The target is a bacterial transferrin-binding protein-like solute binding protein, possibly a single domain of it.

Target sequence: SASNLLSGTFTANYGAGTLEGTLTGTGTAVSSLSLDGVAFNPGTAAFAGLATANGTAGVDNSGVVQGQFFGANASALAGIAQFNNVSYNTAFGGAKN

Starting nanobody, numbered sequentially along the chain: QVKLQESGGGLVQPGESLTLSCAVSVRDYTIYYMGWYRQAPGKQREMVASISITGKAYYLDSVKGRFTVSRDNTKNTVKLQMNSLKPEDTAIYYCNAETLENRRAVHYWGQGTQVTVSS

Backbone model:
Amino acid sequence: SASNLLSGTFTANYGAGTLEGTLTGTGTAVSSLSLDGVAFNPGTAAFAGLATANGTAGVDNSGVVQGQFFGANASALAGIAQFNNVSYNTAFGGAKN
Amino acid sequence: QVKLQESGGGLVQPGESLTLSCAVSVRDYTIYYMGWYRQAPGKQREMVASISITGKAYYLDSVKGRFTVSRDNTKNTVKLQMNSLKPEDTAIYYCNAETLENRRAVHYWGQGTQVTVSS
């Protein structure tokens, strides 16, 4: 079975240590992923947290997110989100706004 | 280590308003989502409203426009303003906080507060 693949732009808030963005894609089950519960430690390249997906089975706000920044000045990111509804499992990539 | 205390439930007439409040006591965990679920007799618990650490709110379709969720991240409190209450809103309302522990989403629940809207 195919995983959802989403992309978009992101904003990192270094004062609060939070990451925010809405990612979209061509996946059949998930239309959007909101990175609205994701945090990172200053000085590391990794982020983790929770995300909300909207898709064919409705909204799911329990997606477990793991990922990393890369590129100069954390210009890009990649990660995965895993949901209790496995049809929502998602890979994603993004660029800094 | 996460404790939730609800308040604000009660008995009201249709069309009236209530405000539910929940204080969340936490040590060593980030609360990524806070919110409210409800369970009526004979039905499954359903999400009513959820609000993320960045302030994005999500609502059950049947309550949109009538209910508003808000959170105070400094005090770790979440409130549900319930306006234009209907008998079908009658349920036990549970405060919920969602953390990330050992790479898994973990839900913590309050004891529940009864909301009864007379018919």
């Amino acid at each position: 079975s195919a995983s959802n693949l989403l992309s978009g732009t992101f904003t990192a808030n270094y004062g609060a240590g939070t990451l925010e963005g809405t990612l979209t894609g061509t996946g059949t089950a998930v239309s959007s992923l909101s990175l609205d519960g994701v945090a990172f430690n200053p000085g590391t390249a990794a982020f983790a947290g929770l995300a909300t997906a909207n898709g064919t089975a409705g909204v799911d706000n329990s997606g477990v997110v793991q990922g990393q920044f890369f590129g100069a000045n954390a210009s890009a990111l990649a990660g995965i989100a895993q949901f209790n509804n496995v049809s929502y499992n998602t890979a994603f990539g993004g660029a800094k706004n | 280590q996460v404790k939730l205390q609800e308040s604000g439930g009660g008995l009201v007439q249709p069309g009236e308003s209530l405000t539910l409040s929940c204080a969340v006591s936490v040590r060593d965990y980030t609360i990524y989502y806070m919110g409210w679920y409800r369970q009526a007799p004979g039905k499954q618990r359903e999400m009513v409203a959820s609000i993320s650490i960045t302030g994005k709110a999500y609502y059950l379709d049947s309550v949109k426009g009538r209910f508003t969720v808000s959170r105070d991240n400094t005090k770790n409190t979440v409130k549900l303003q319930m306006n234009s209450l209907k008998p079908e809103d009658t349920a036990i309302y549970y405060c919920n906080a969602e953390t990330l522990e050992n790479r898994r989403a973990v839900h913590y629940w309050g004891q529940g507060t009864q909301v009864t809207v007379s018919s």

Every structure here, and every gain, loss or tie, is a computed estimate and not a measurement.

The binder's L100, in CDR3, rests against the target's A48, G49 and V64. Is L100N predicted to strengthen or weaken binding? It is predicted to weaken it, so the starting design remains the incumbent, the best so far. The mutant cannot be placed reliably on the target. A polar amide is probably a poor substitute for leucine on this nonpolar patch of strands.

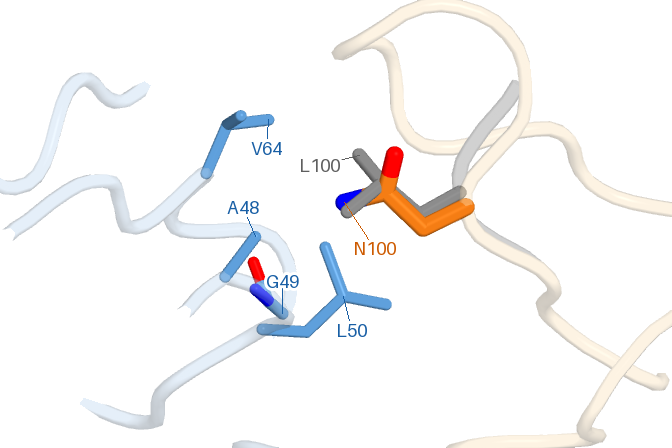
L100N laid onto the starting pose beside target A48, G49, L50 and V64, with the old side chain gray, the new one orange and target residues blue. Throughout, dashed lines are the polar contacts of just the one model drawn; the discussion ignores those that don't recur across predictions.

In CDR2, the binder's S52 touches the target's loop residue D36 and hydrogen-bonds to its backbone. Does S52N improve recognition of the target? No, predicted recognition worsens, and the incumbent stays. No trustworthy binding mode emerges. Asparagine can also form hydrogen bonds, but it may be too large for a spot so close to the target's backbone.

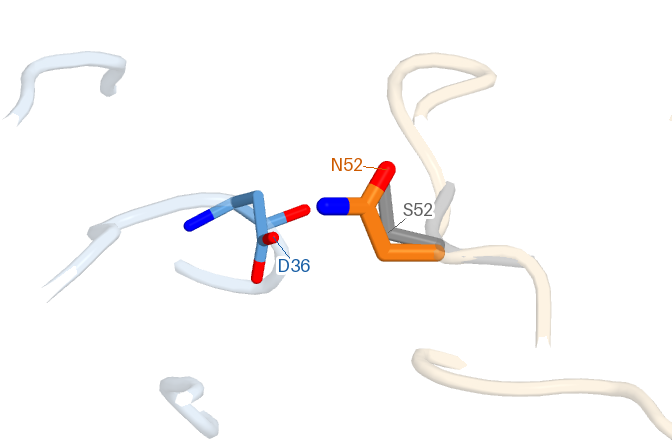
S52N laid onto the starting pose, with target D36.

Would you regret ordering S52G, which removes that same side chain and its bond to the target's D36 backbone? No, predicted binding improves, and this mutant becomes the incumbent. Glycine only grazes D36, but its neighbors engage: the binder's I53 forms a backbone-to-backbone hydrogen bond with D36, its T54 settles against that residue, and its Y33 reaches the target's A51. Taken with the asparagine result, this suggests that room to approach matters more here than a side-chain bond.

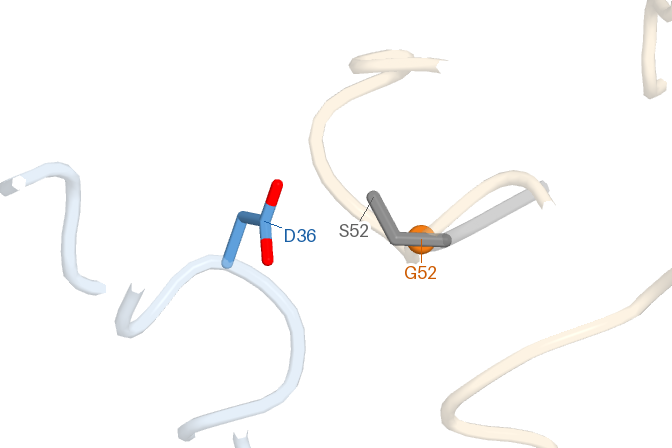
S52G beside target D36.

The binder's Y33, in CDR1, hydrogen-bonds to the target's D36 and T52 and touches G37, L50, A51 and N61. Its K56, in CDR2, bonds to the target's T22 and lies against D36. Would Y33F+K56R count as affinity maturation? No, predicted affinity erodes sharply, and neither replacement is kept. The model finds no convincing complex. Losing the tyrosine hydroxyl is a plausible cause, but arginine's bulkier tip could also be responsible, and the pair cannot be separated.

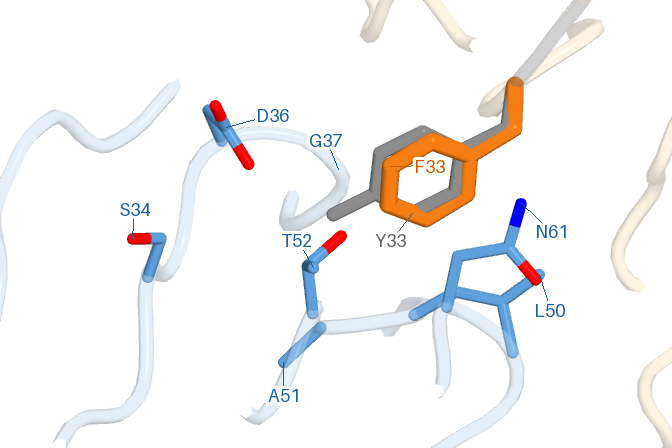
Y33F laid onto the incumbent's pose, with target S34, D36, G37, L50, A51, T52 and N61.

The binder's Y32, also in CDR1, lies over the target's G37, G49 and L50. Should Y32E go into an affinity-maturation round? Yes, it is predicted to boost binding, and it joins S52G in the incumbent. Glutamate keeps contact with G37 and L50. The binder's L100 gains contacts with the target's A48 and L50, while its E98 loses a hydrogen bond to the target's N61. No salt bridge appears, so the benefit may come from removing a bulky ring and letting L100 sit better.

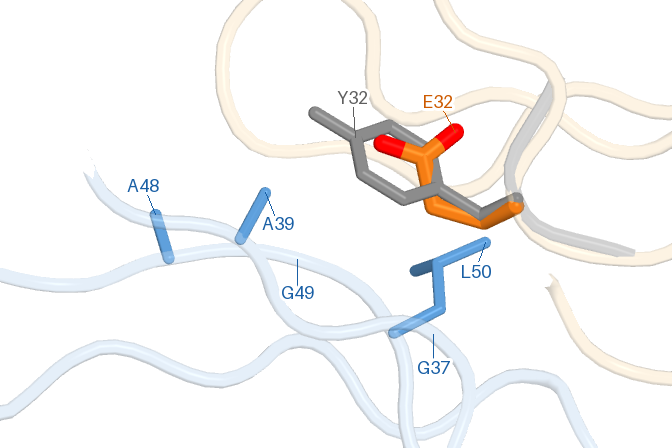
Y32E with target G37, A39, A48, G49 and L50.

The binder's I53 touches the target's T18 and G37 and bonds to D36 through the backbone, while its R104, in CDR3, only brushes the target's V64. Is I53N+R104V worth making? Probably not, as binding is predicted to fall steeply, and the incumbent stands. The mutant's position on the target is uncertain. I53 has the larger role at the interface, which makes its polar replacement the likelier cause, though R104V cannot be cleared.

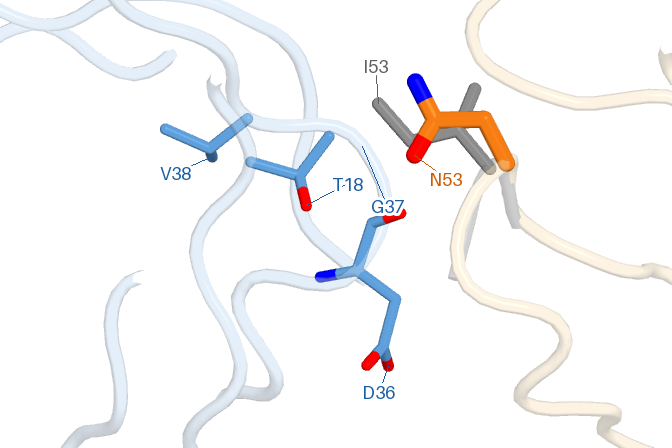
I53N laid onto the incumbent's pose, with target T18, D36, G37 and V38.

Is I53K, a lone replacement of that isoleucine next to the target's T18, D36 and G37, predicted to strengthen or weaken binding? It is predicted to weaken it greatly and is dropped. Again there is no dependable pose. Lysine might seem a natural partner for D36, but the bond at this position uses backbone atoms. The side chain seems to need nonpolar bulk against T18 and G37, which would fit the asparagine mutant too.

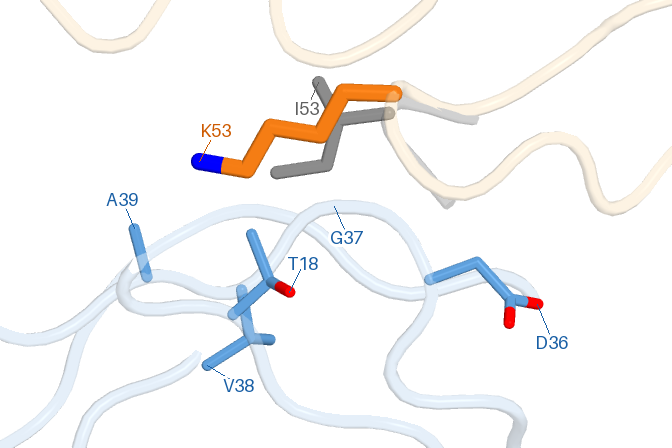
I53K laid onto the incumbent's pose, with target T18, D36, G37, V38 and A39.

In the incumbent, R103 of CDR3 makes only glancing contact with the target's V64 and Q66. Does R103M improve recognition? No, predicted recognition is about the same, so the incumbent keeps its arginine. Methionine rests against Q66 without any clear benefit. This position appears to be peripheral, with little depending on its charge.

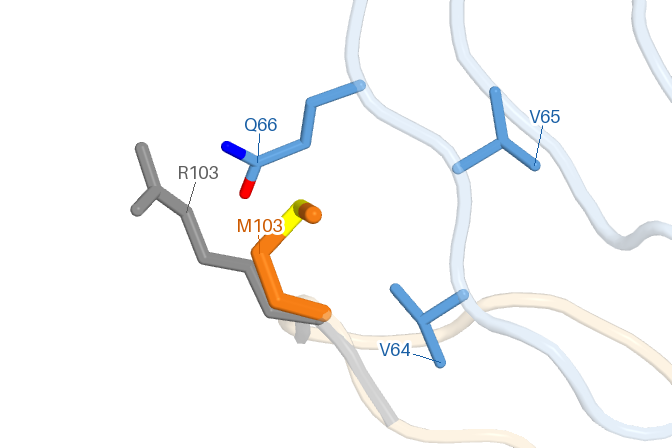
R103M with target V64, V65 and Q66.

The binder's E98, in CDR3, contacts the target's L50, N61 and S62 and hydrogen-bonds to S62. Would you regret ordering E98F? Probably, because predicted binding gets much worse, and the incumbent is unchanged. The mutant yields no credible docked structure. Although L50 is hydrophobic, N61 and S62 form a polar stretch of loop. A phenyl ring cannot replace the hydrogen bond and may crowd that loop.

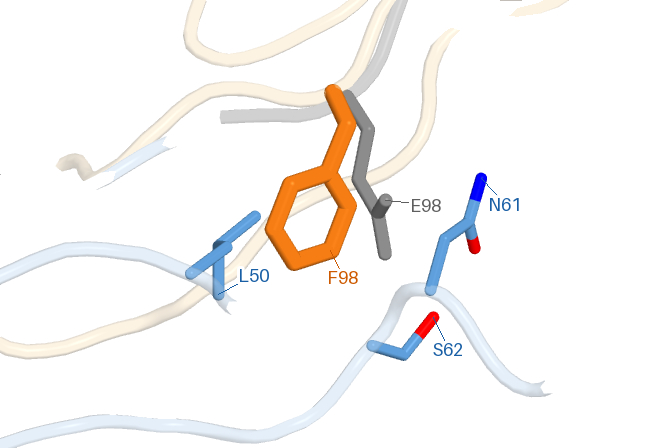
E98F laid onto the incumbent's pose, with target L50, N61 and S62.

The binder's L100 now covers the target's A48, G49, L50 and V64. Would L100M be an affinity-maturing change? No, it erodes predicted affinity severely, and leucine stays. The complex cannot be modelled with confidence. Since both polar asparagine and nonpolar methionine lose here, hydrophobicity alone seems insufficient. The patch may need leucine's branched shape, which a longer, more flexible chain does not reproduce.

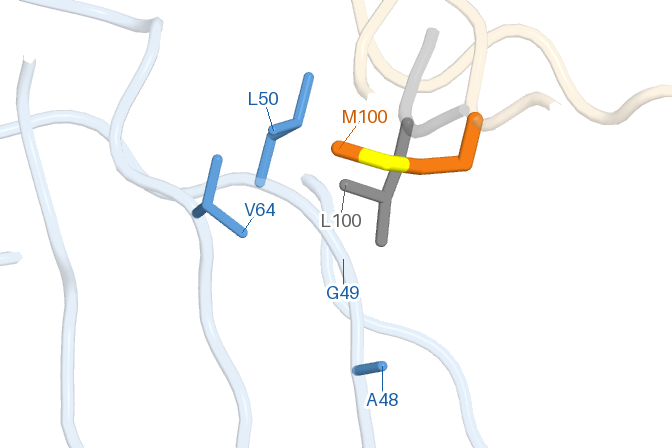
L100M laid onto the incumbent's pose, with target A48, G49, L50 and V64.

The binder's Y58, in CDR2, hydrogen-bonds to the target's S34 and D36 and leans on the target's T52. Should Y58I go into the maturation round? No, it is predicted to undermine binding badly and is left out. No reliable arrangement of the two proteins is found. Isoleucine has neither the ring's reach nor its hydroxyl, so it probably gives up both the polar bonds and the packing.

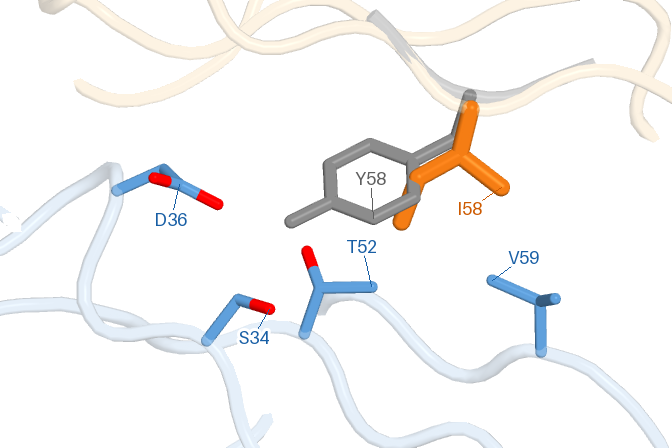
Y58I laid onto the incumbent's pose, with target S34, D36, T52 and V59.

The binder's T54 sits against the target's D36 and hydrogen-bonds to it. Is T54M worth a try? Probably not, since a large drop in binding is predicted, and the incumbent holds. The pose shifts, leaving methionine only skimming the target's E20 and D36. The binder's I53 loses the target's T18, its K56 loses D36, and its Y58 no longer bonds to S34. A long side chain without a hydroxyl seems to unseat much of CDR2.

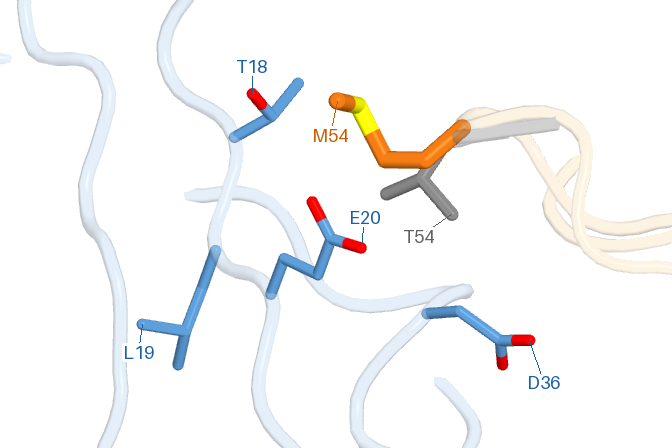
T54M with target T18, L19, E20 and D36.

The binder's I53 touches the target's T18 and G37, and both it and T54 hydrogen-bond to D36. Is I53L+T54S predicted to strengthen or weaken binding? It is predicted to strengthen it, and both replacements enter the incumbent. Leucine keeps the backbone bond and the G37 contact, though not T18. Serine keeps a bond to D36 and adds a backbone-to-backbone one. The binder's Y33 and S50 both lose contact with the target's N61. A closer backbone fit around D36 may explain the gain, but neither replacement can take the credit alone.

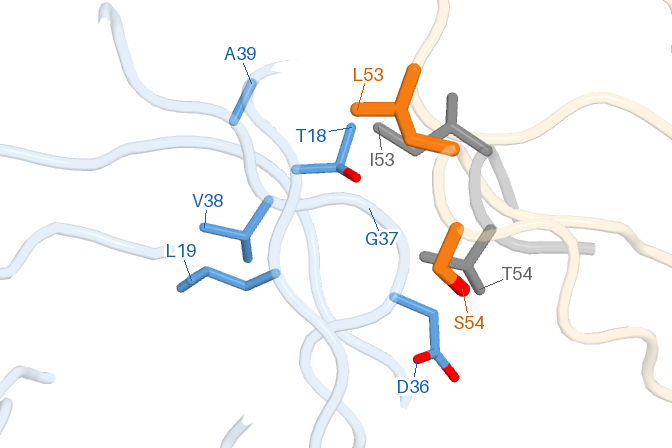
I53L+T54S with target T18, L19, D36, G37, V38 and A39.

The binder's S54 now holds the target's D36 through backbone and side chain, while its R103 hardly reaches the target's V64. Does S54T+R103M improve recognition? No, predicted recognition is essentially unaffected, and the incumbent is retained. Threonine touches D36 without those hydrogen bonds, and methionine again meets the target's Q66. Meanwhile, the binder's Y33 regains a bond to D36, and both it and the binder's S50 recover contact with N61. These exchanges may cancel out, suggesting that either small hydroxyl residue can serve at position 54.

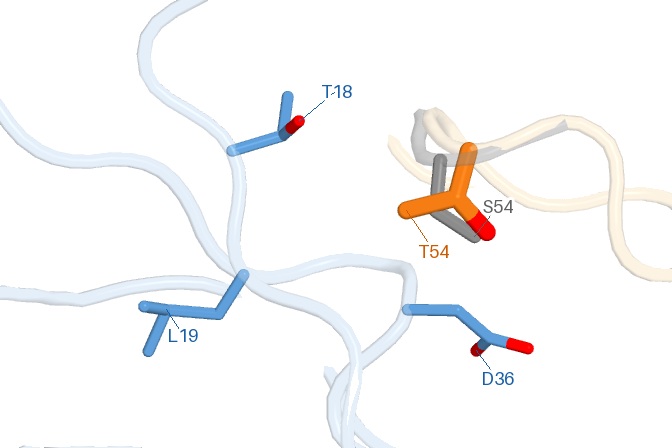
S54T with target T18, L19 and D36.

The binder's L53 lies against the target's G37 and shares a backbone hydrogen bond with D36. Would you regret ordering L53K? Very likely, as predicted binding is far worse, so leucine remains. The model cannot settle on a pose. Lysine has now lost against both isoleucine and leucine, which supports the idea that this spot prefers a branched, nonpolar side chain to a charged one.

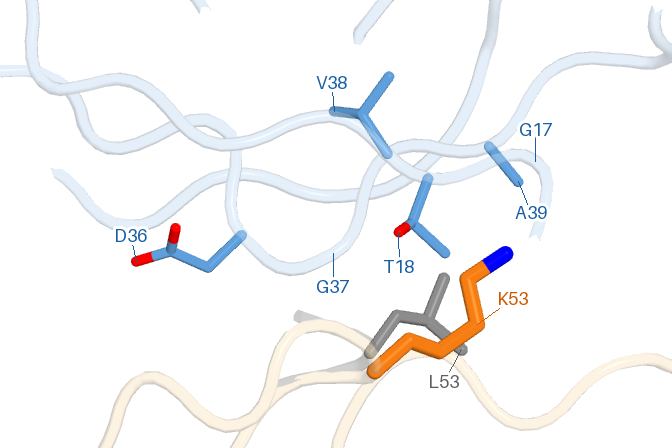
L53K laid onto the incumbent's pose, with target G17, T18, D36, G37, V38 and A39.

The binder's K56 rests on the target's D36, and its T99, in CDR3, just grazes the target's L50. Would K56N+T99V mature affinity? No, predicted affinity declines sharply, and neither replacement is adopted. The mutant has no well-supported placement. Asparagine removes a long, positive side chain from beside an aspartate, while valine removes a hydroxyl that might support CDR3. The contacts do not reveal which matters more.

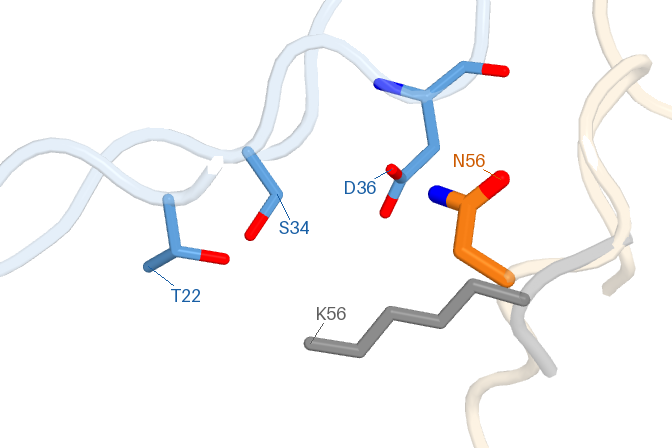
K56N laid onto the incumbent's pose, with target T22, S34 and D36.

The best design overall carries Y32E+S52G+I53L+T54S. It is predicted to bind far better than the starting nanobody, and its interface is modelled with confidence.

Final sequence: QVKLQESGGGLVQPGESLTLSCAVSVRDYTIEYMGWYRQAPGKQREMVASIGLSGKAYYLDSVKGRFTVSRDNTKNTVKLQMNSLKPEDTAIYYCNAETLENRRAVHYWGQGTQVTVSS

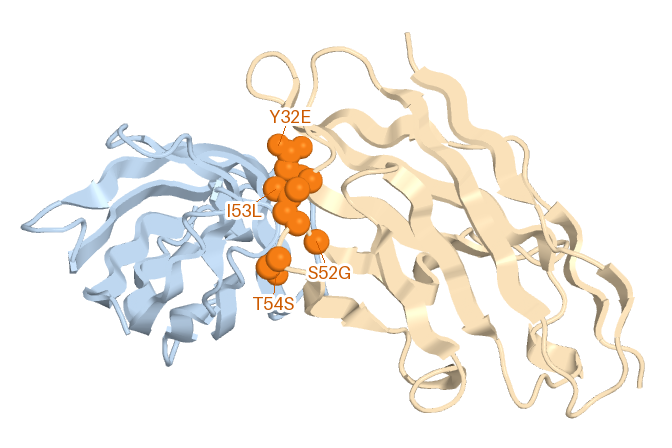
The whole final complex, with the target pale blue, the binder pale orange and the side chains that differ from the start as orange spheres.

The predictions favor a binder that fits closely around the target's D36 and G37. In CDR2, that means glycine at 52, leucine or isoleucine at 53, serine or threonine at 54, and Y58 bonding to the target's S34 and D36. The binder's Y33, which bonds to the target's T52, and its K56, beside D36, also look worth keeping, although each was changed only as part of a pair.

The other anchor is the surface around the target's L50. Here the predictions favor glutamate over tyrosine at binder position 32, leucine at 100 over the target's A48, G49, L50 and V64, and glutamate at 98 bonding to the target's S62. The binder's A105 and H107 also contact S62 but are untested, while position 103 accepts arginine or methionine.

The predictions argue against extra bulk at binder positions 52 and 54, lysine and perhaps other polar residues at 53, nonpolar substitutes for Y58 or E98, and even as mild a change as methionine for L100.